Reshaping a minibinder against a GH114 domain protein

An exposed beta strand poses a mixed chemical problem. Its backbone needs hydrogen-bond partners, while the side chains around it may call for nonpolar cover in one place and an opposite charge in the next. The target here, a glycoside-hydrolase family GH114 TIM-barrel domain-containing protein from Alphaproteobacteria, offered such a strand beside aromatic and acidic residues. Every structure and binding verdict below came from prediction, and none from measurement.

Target sequence, possibly one domain of the protein: MTTLETRRFVVISTAHVSETTAKRLDNTPPKDWPCLGGPYGEYGWFLYAHDENAGVWPDTIPDELFNVMTWSRRQGFDYILFDCDADQVADLPTFDW

Starting 76-residue minibinder: MKRIGVHKDERNGRIYILIPGTSDKGFLVAVEVDVDEFSEEEIEEAIRIAIEVFREEAGEPLTEEEVEEIRRLLRQ

Structure prediction before any mutation:
């Protein structure tokens, strides 16, 4: 048995992710995402809140996603859980899709 | 029942157990467990940890149905 770590996630609506980004996450394996994370059942995704949008990945993190990550870190969370049935937050833009 | 999620990251040898709080909470309890393999022993230990961590962080216990759901998802 190995190292235990626990994290706090902020839970927000998938409406804060653009349609283009959402389709990209749904259609690529997590190892090929522009950020660390994985699927959350059929409800959305979980992502690490990166503090840097450098060109380390083949593509940079989409601006709206990086803005959510920055907002999340300001709220004190290292991870974001996007859930299609979760509440929207007023501080972030929403997207129709 | 809570919308519990699990993710087995085979590349890094890690299990994620994601347990959202109630609707008025702005946080989720996540347990990250590094594993050499996805054995029943390691899965049961991860479940035990998630139960204890959730109770401490959320201030309420997981139900037996929720625990069985975690087990079911991890054994897929």
């Amino acid at each position: 048995m190995t190292t235990l770590e626990t994290r706090r996630f902020v839970v927000i609506s998938t409406a804060h992710v653009s349609e283009t980004t959402a389709k990209r996450l749904d259609n690529t394996p997590p190892k090929d995402w522009p950020c660390l994370g994985g699927p959350y059942g059929e409800y959305g995704w979980f992502l690490y809140a990166h503090d840097e949008n450098a060109g380390v990945w083949p593509d940079t993190i989409p601006d709206e996603l990086f803005n959510v990550m920055t907002w999340s870190r300001r709220q004190g969370f290292d991870y974001i859980l996007f859930d299609c049935d979760a509440d929207q937050v007023a501080d972030l833009p929403t997207f129709d899709w | 029942m809570k919308r519990i999620g699990v993710h087995k990251d085979e590349r890094n040898g890690r299990i994620y157990i994601l347990i959202p709080g109630t609707s008025d909470k702005g946080f989720l309890v996540a347990v990250e467990v590094d594993v050499d393999e996805f054995s029943e022993e390691e899965i049961e230990e991860a479940i035990r940890i998630a139960i204890e961590v959730f109770r401490e962080e959320a201030g309420e216990p997981l139900t037996e149905e929720e625990v069985e759901e975690i087990r079911r998802l991890l054994r897929q």

In the starting model, the binder's third strand paired with the target's backbone at E5, R7 and F9. Each variant carried substitutions in the binder and was compared with the baseline, the best design up to that point.

The first variant combined H7Y, Y16Q and E45R. Binder H7 and Y16 both lay against target F46, H7 also met target P39, and E45 had no consistent partner. The trio was predicted to make a less potent binder and was dropped. No reliable pose emerged. Disturbing the cover over F46 may have mattered, though the substitutions could not be separated.

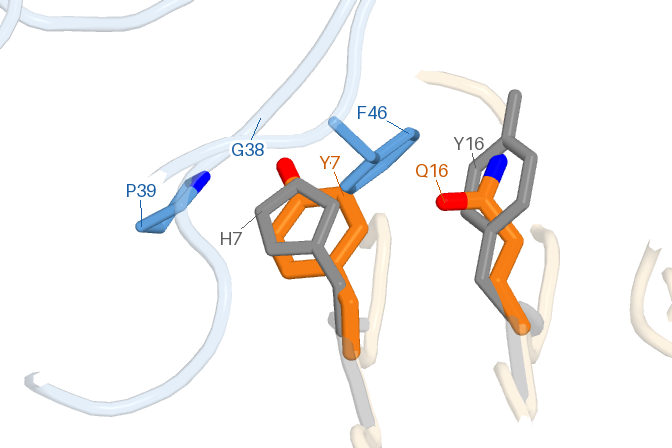
H7Y and Y16Q laid onto the earlier pose near target G38, P39 and F46, with old side chains gray, new ones orange and target residues blue. Here and below, any dashes link polar atoms that lie close in one sampled model; the description keeps to bonds found in a majority of the models.

Next came R3K, L18N and D34T. Binder R3 formed salt bridges with target D83 and D85, rested on Y43 and made a backbone hydrogen bond to Y40. Binder L18 covered target F9 and F46, while D34 grazed T2 and T3. The predicted effect was unfavorable, so the baseline stayed. The model could not place this variant with confidence. Lysine offers fewer hydrogen-bond donors than arginine, and asparagine is a polar substitute for leucine, so either could have contributed.

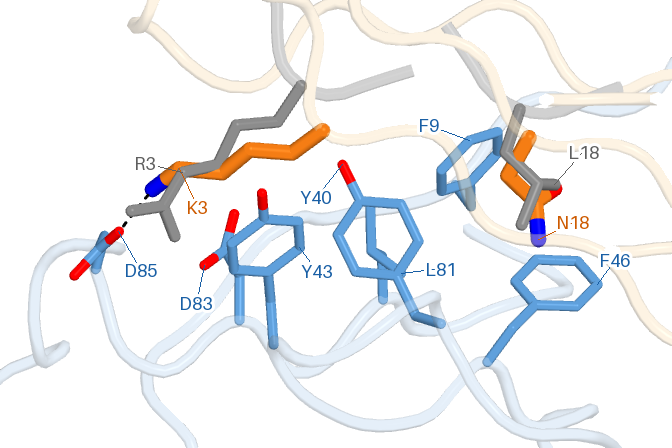
R3K and L18N with target F9, Y40, Y43, F46, D83 and D85.

R3G, E45A and V53A shortened the same arginine, the unengaged glutamate and a helix valine that touched target T6. This variant ranked below the baseline in the prediction and was set aside. Its pose was uncertain too. Glycine cannot form the arginine's salt bridges, a plausible cost, although the smaller helix residues might have shared the blame.

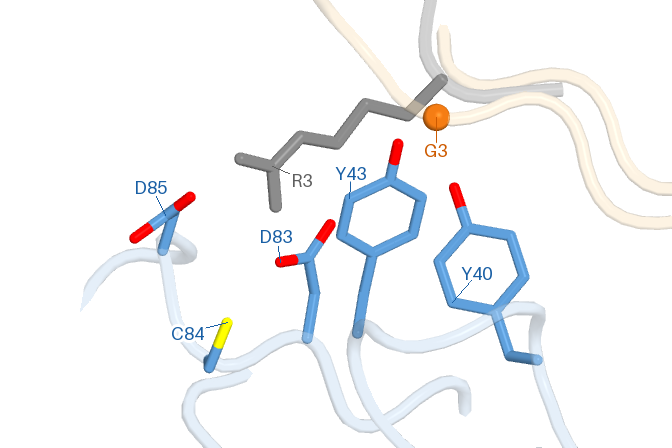
R3G laid onto the earlier pose near target Y40, Y43, D83 and D85.

G5S added a small side chain in the binder's first strand, where glycine only brushed target Y40. The modeled complex suggested tighter binding, and this became the baseline. The serine now sat against Y40. Elsewhere, binder R11 gained hydrogen bonds to the backbone of target P30 and W33 and contact with L36, so the benefit may have been partly indirect.

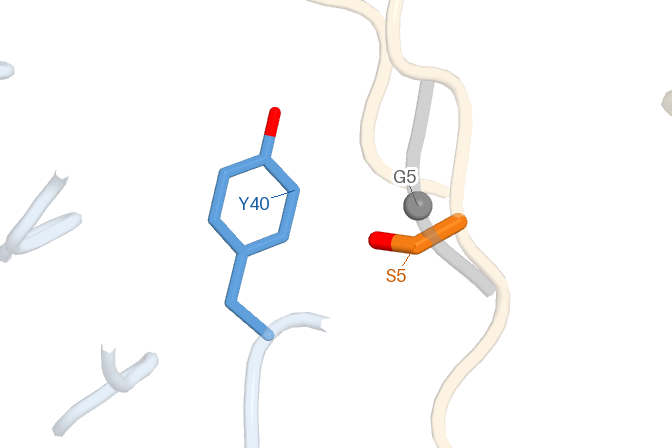
G5S beside target Y40.

R3S and R11K were then tried together. Binder R3 still held the two target aspartates, while R11 bonded to the backbone of target P30, K31 and W33 and leaned on K31, L36 and V56. The computed verdict was far worse, and neither was kept. No dependable pose remained. Two sets of polar contacts had been put at risk at once, which may explain the size of the fall.

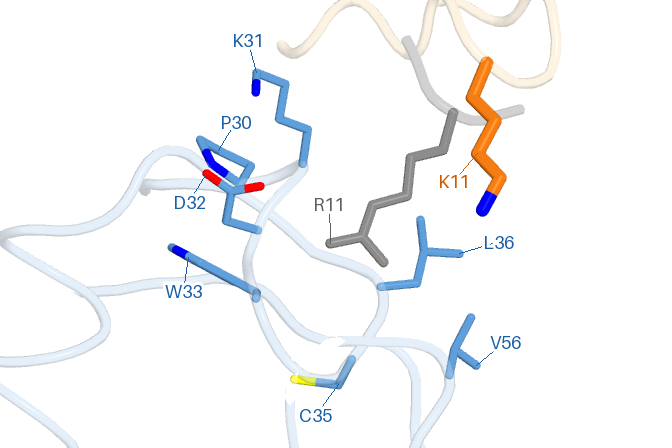
R11K among target P30, K31, W33, L36 and V56.

S5G removed the serine resting on target Y40, and S23E changed a loop residue with no regular target contact. Predicted affinity increased, and both were carried forward. G5 again only skimmed Y40, E23 found no lasting partner, and binder R11 lost target L36, so the contacts did not explain the gain. The new baseline differed from the start only by S23E, which showed that the serine at position 5 was dispensable.

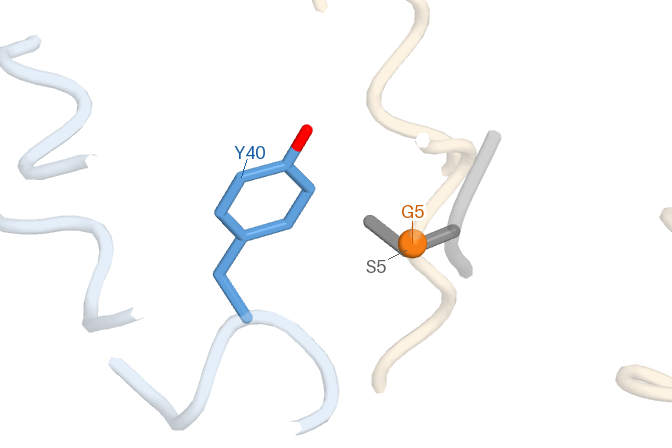
S5G beside target Y40.

L18N and L28F addressed two leucines that both touched target F9 and F46. Binder L28 also met target R7 and Y79, and its backbone now paired with R7, having paired with F9 at the start. The variant was expected to be a far less potent binder and was discarded. It had no trustworthy pose. A polar residue at 18 and a bulkier one at 28 could each have disrupted this shared nonpolar patch.

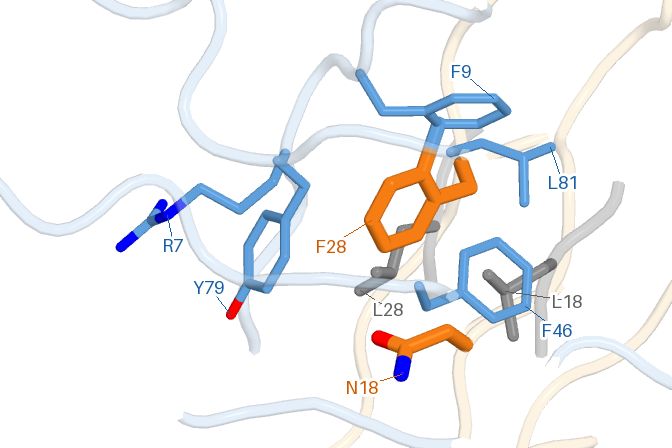
L28F and L18N near target R7, F9, F46, Y79 and L81.

F27W and L28N altered neighbors in the pairing strand, where binder F27 lay on target R8 and L28 on the aromatic patch. The computed effect was unfavorable, leaving the baseline in place. The pose shifted: N28 paired with target F9, and W27 had no stable contact. Binder D24 and G26 lost their backbone bonds to target V11 and F9, while binder E32 paired with target E5, bringing like charges together. The strand had apparently slipped back to its starting register.

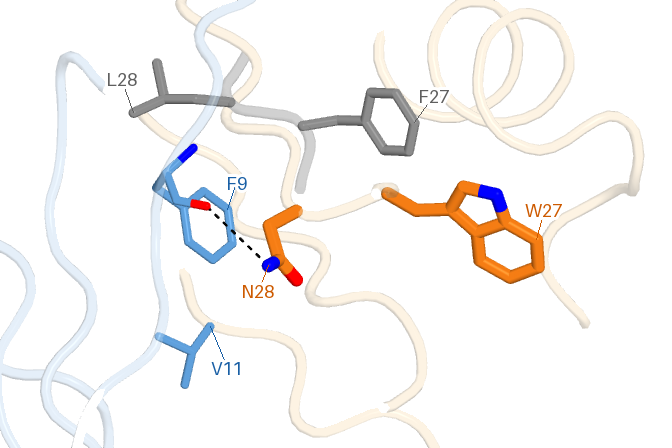
L28N and F27W near target F9 and V11, with the old binder laid onto the new pose.

N12F, G21E and F27L followed. Binder N12 had grazed target L36, G21 had no steady partner, and F27 rested on target R8. The model pointed to tighter binding, and all three entered the baseline. E21 formed a salt bridge with R8, L27 touched target T6 and R8, and F12 made no consistent contact. An acid at the arginine's charged tip and a leucine along its stem would be a sensible match, though no single substitution could be credited. The gain came despite binder E23 approaching target D87.

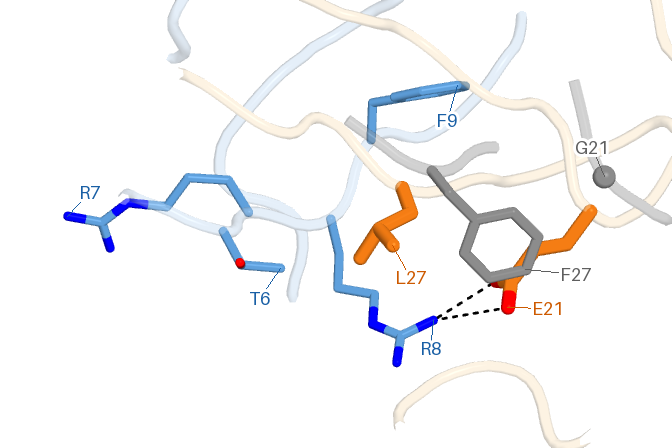
F27L and G21E along target T6, R7, R8 and F9.

R11D and A30Y replaced an arginine bonded to the backbone of target K31 and an alanine whose backbone paired with target E5. Predicted binding was roughly neutral, and the baseline was retained. D11 still touched K31 without the hydrogen bond, while Y30 had no regular contact. The arginine at 11 therefore seemed less important here than its earlier bonds had implied.

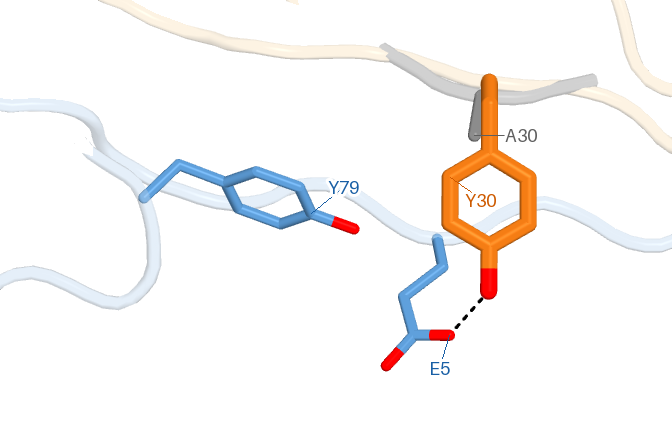
A30Y near target E5 and Y79.

R3K, G5I and A30I changed the arginine at the target's acidic pair, the glycine beside target Y40 and the alanine opposite target E5. Predicted affinity decreased sharply, and the set was rejected. K3 kept both salt bridges but lost target Y43 and the bond to Y40. I5 pressed against target Y40 and L81, and I30 kept its backbone pairing. Binder P20, L27 and L28 lost contact with target F9, R8 and F46, respectively. Bulk at position 5 may have pried the sheet away, or lysine may have fitted less well.

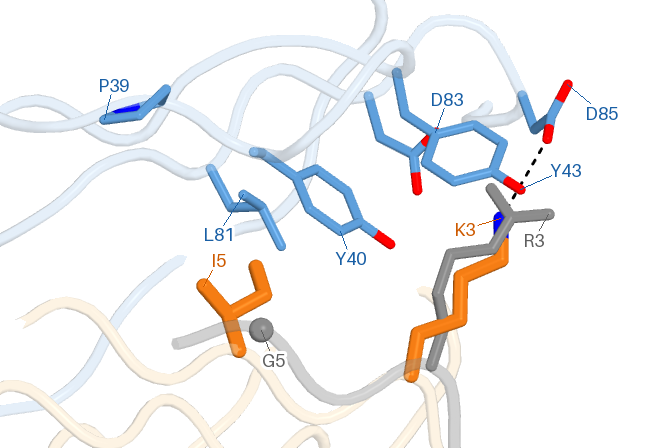
R3K and G5I near target Y40, Y43, L81, D83 and D85.

L27F alone restored phenylalanine where leucine touched target T6 and R8. It was predicted to leave the binder much less potent, so leucine stayed. No convincing pose was found. Earlier baselines had accommodated F27, so the penalty probably depended on context, perhaps on sharing the space around R8 with binder E21.

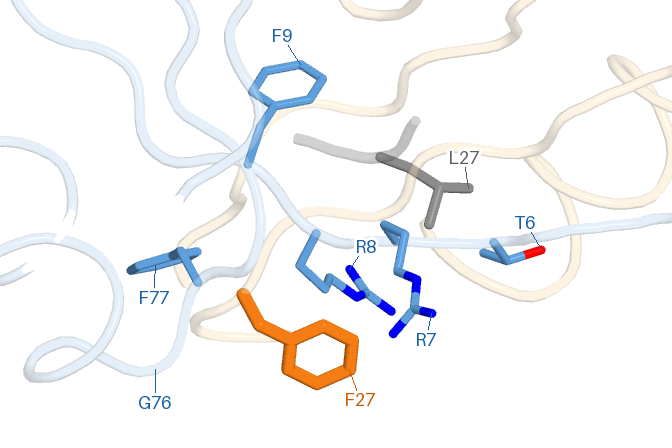
L27F laid onto the earlier pose near target T6, R7, R8 and F77.

E56R reversed the charge of a binder helix residue with no consistent target contact. Its computed effect was essentially null, and it was not adopted. The arginine found no partner either, as would fit a position outside the interface.

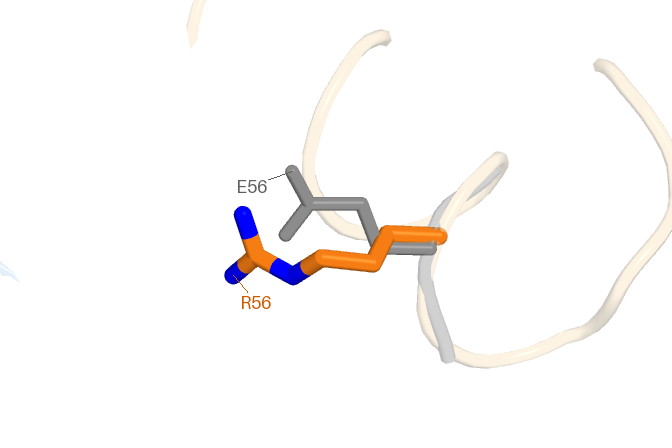
E56R, with no target residue close enough to be drawn.

Y16W, L27M and V29I came next. Binder Y16 lay on target F46, L27 on T6 and R8, and V29 grazed L4 and E5. The prediction put this variant about level with the baseline, which stood. W16 added target L36 and Y79, M27 kept only T6, and I29 remained a light contact. Gains and losses may have cancelled, or these similar side chains may simply have been tolerated.

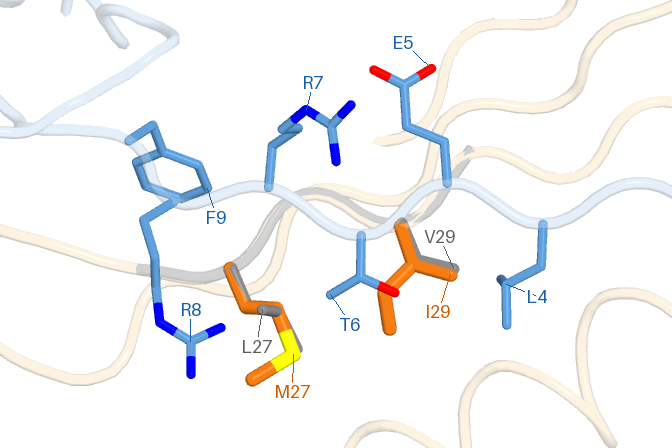
L27M and V29I along target residues L4 through F9.

K25L and A30F changed a lysine resting on target F77 and the alanine paired with target E5. The modeled complex suggested looser binding, and both were dropped. L25 kept F77, and F30 kept the pairing while adding contact with target E5 and Y79. However, binder L27 lost target T6 and L28 lost F46. The ring may have nudged the strand, but tyrosine at 30 had appeared in a neutral variant, so the loss of lysine could also have been responsible.

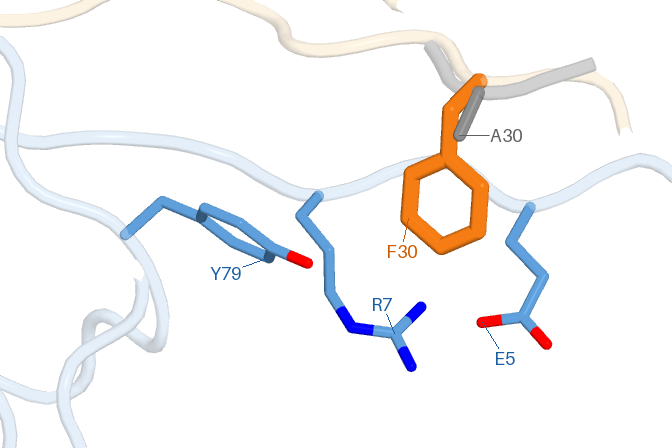
A30F near target E5, R7 and Y79.

A30I and I49L changed that alanine again, along with a helix isoleucine that lay against target L4. In a word, the prediction was better, and both were kept. I30 preserved the backbone pairing, L49 only brushed target T2 and L4, and a few contacts elsewhere disappeared, so the interface offered no clear explanation. Isoleucine's preference for strands might have helped. The result also made A30I a less likely culprit in the earlier fall with R3K and G5I.

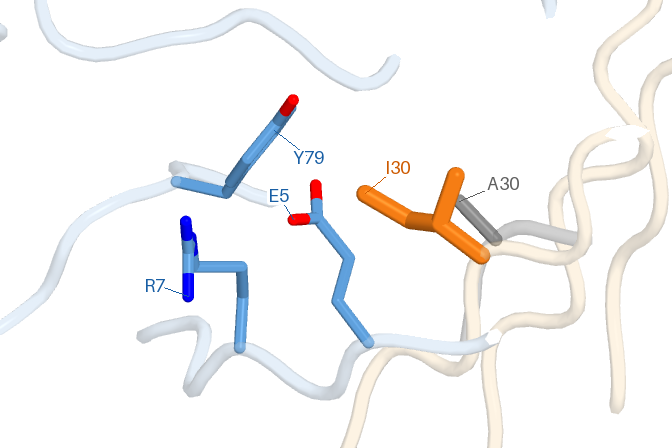
A30I near target E5, R7 and Y79.

This design was the overall best and was predicted to bind far better than the start, with a confidently modeled interface. It carried N12F, G21E, S23E, F27L, A30I and I49L.

Final sequence: MKRIGVHKDERFGRIYILIPETEDKGLLVIVEVDVDEFSEEEIEEAIRLAIEVFREEAGEPLTEEEVEEIRRLLRQ

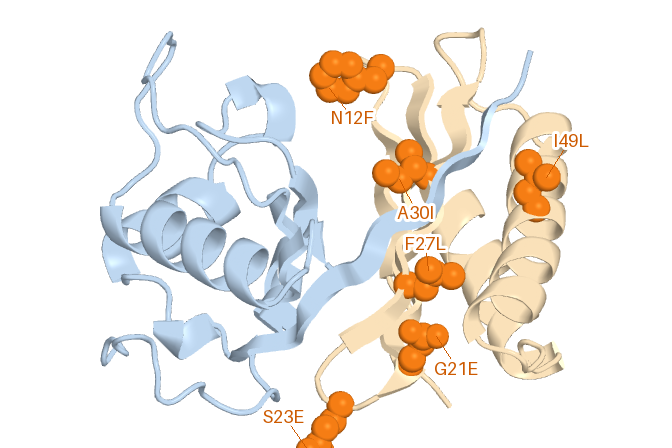
The final complex, with the target pale blue, the binder pale orange and side chains that differ from the start as orange spheres.

The predictions favored a binder that continued the target's sheet, with binder D24, G26, L28, I30 and E32 pairing with the backbone of target V11, F9, R7, E5 and T3. They favored leucines at binder positions 18 and 28, supported by H7 and an aromatic residue at 16, over target F9, F46 and Y79. Arginine at binder position 3 suited target D83 and D85, and every variant that replaced it fared worse, though always alongside other substitutions. Target R8 was best served by binder E21 and E57, with leucine or possibly methionine at 27.

The clearest thing to avoid was phenylalanine at 27 in the later design. Variants with asparagine at 18 or 28, phenylalanine at 28 or isoleucine at 5 were also disfavored, although none of these was tested alone. Overall, the predictions favored preserving the strand pairing and its snug nonpolar neighbors over adding contacts with larger side chains.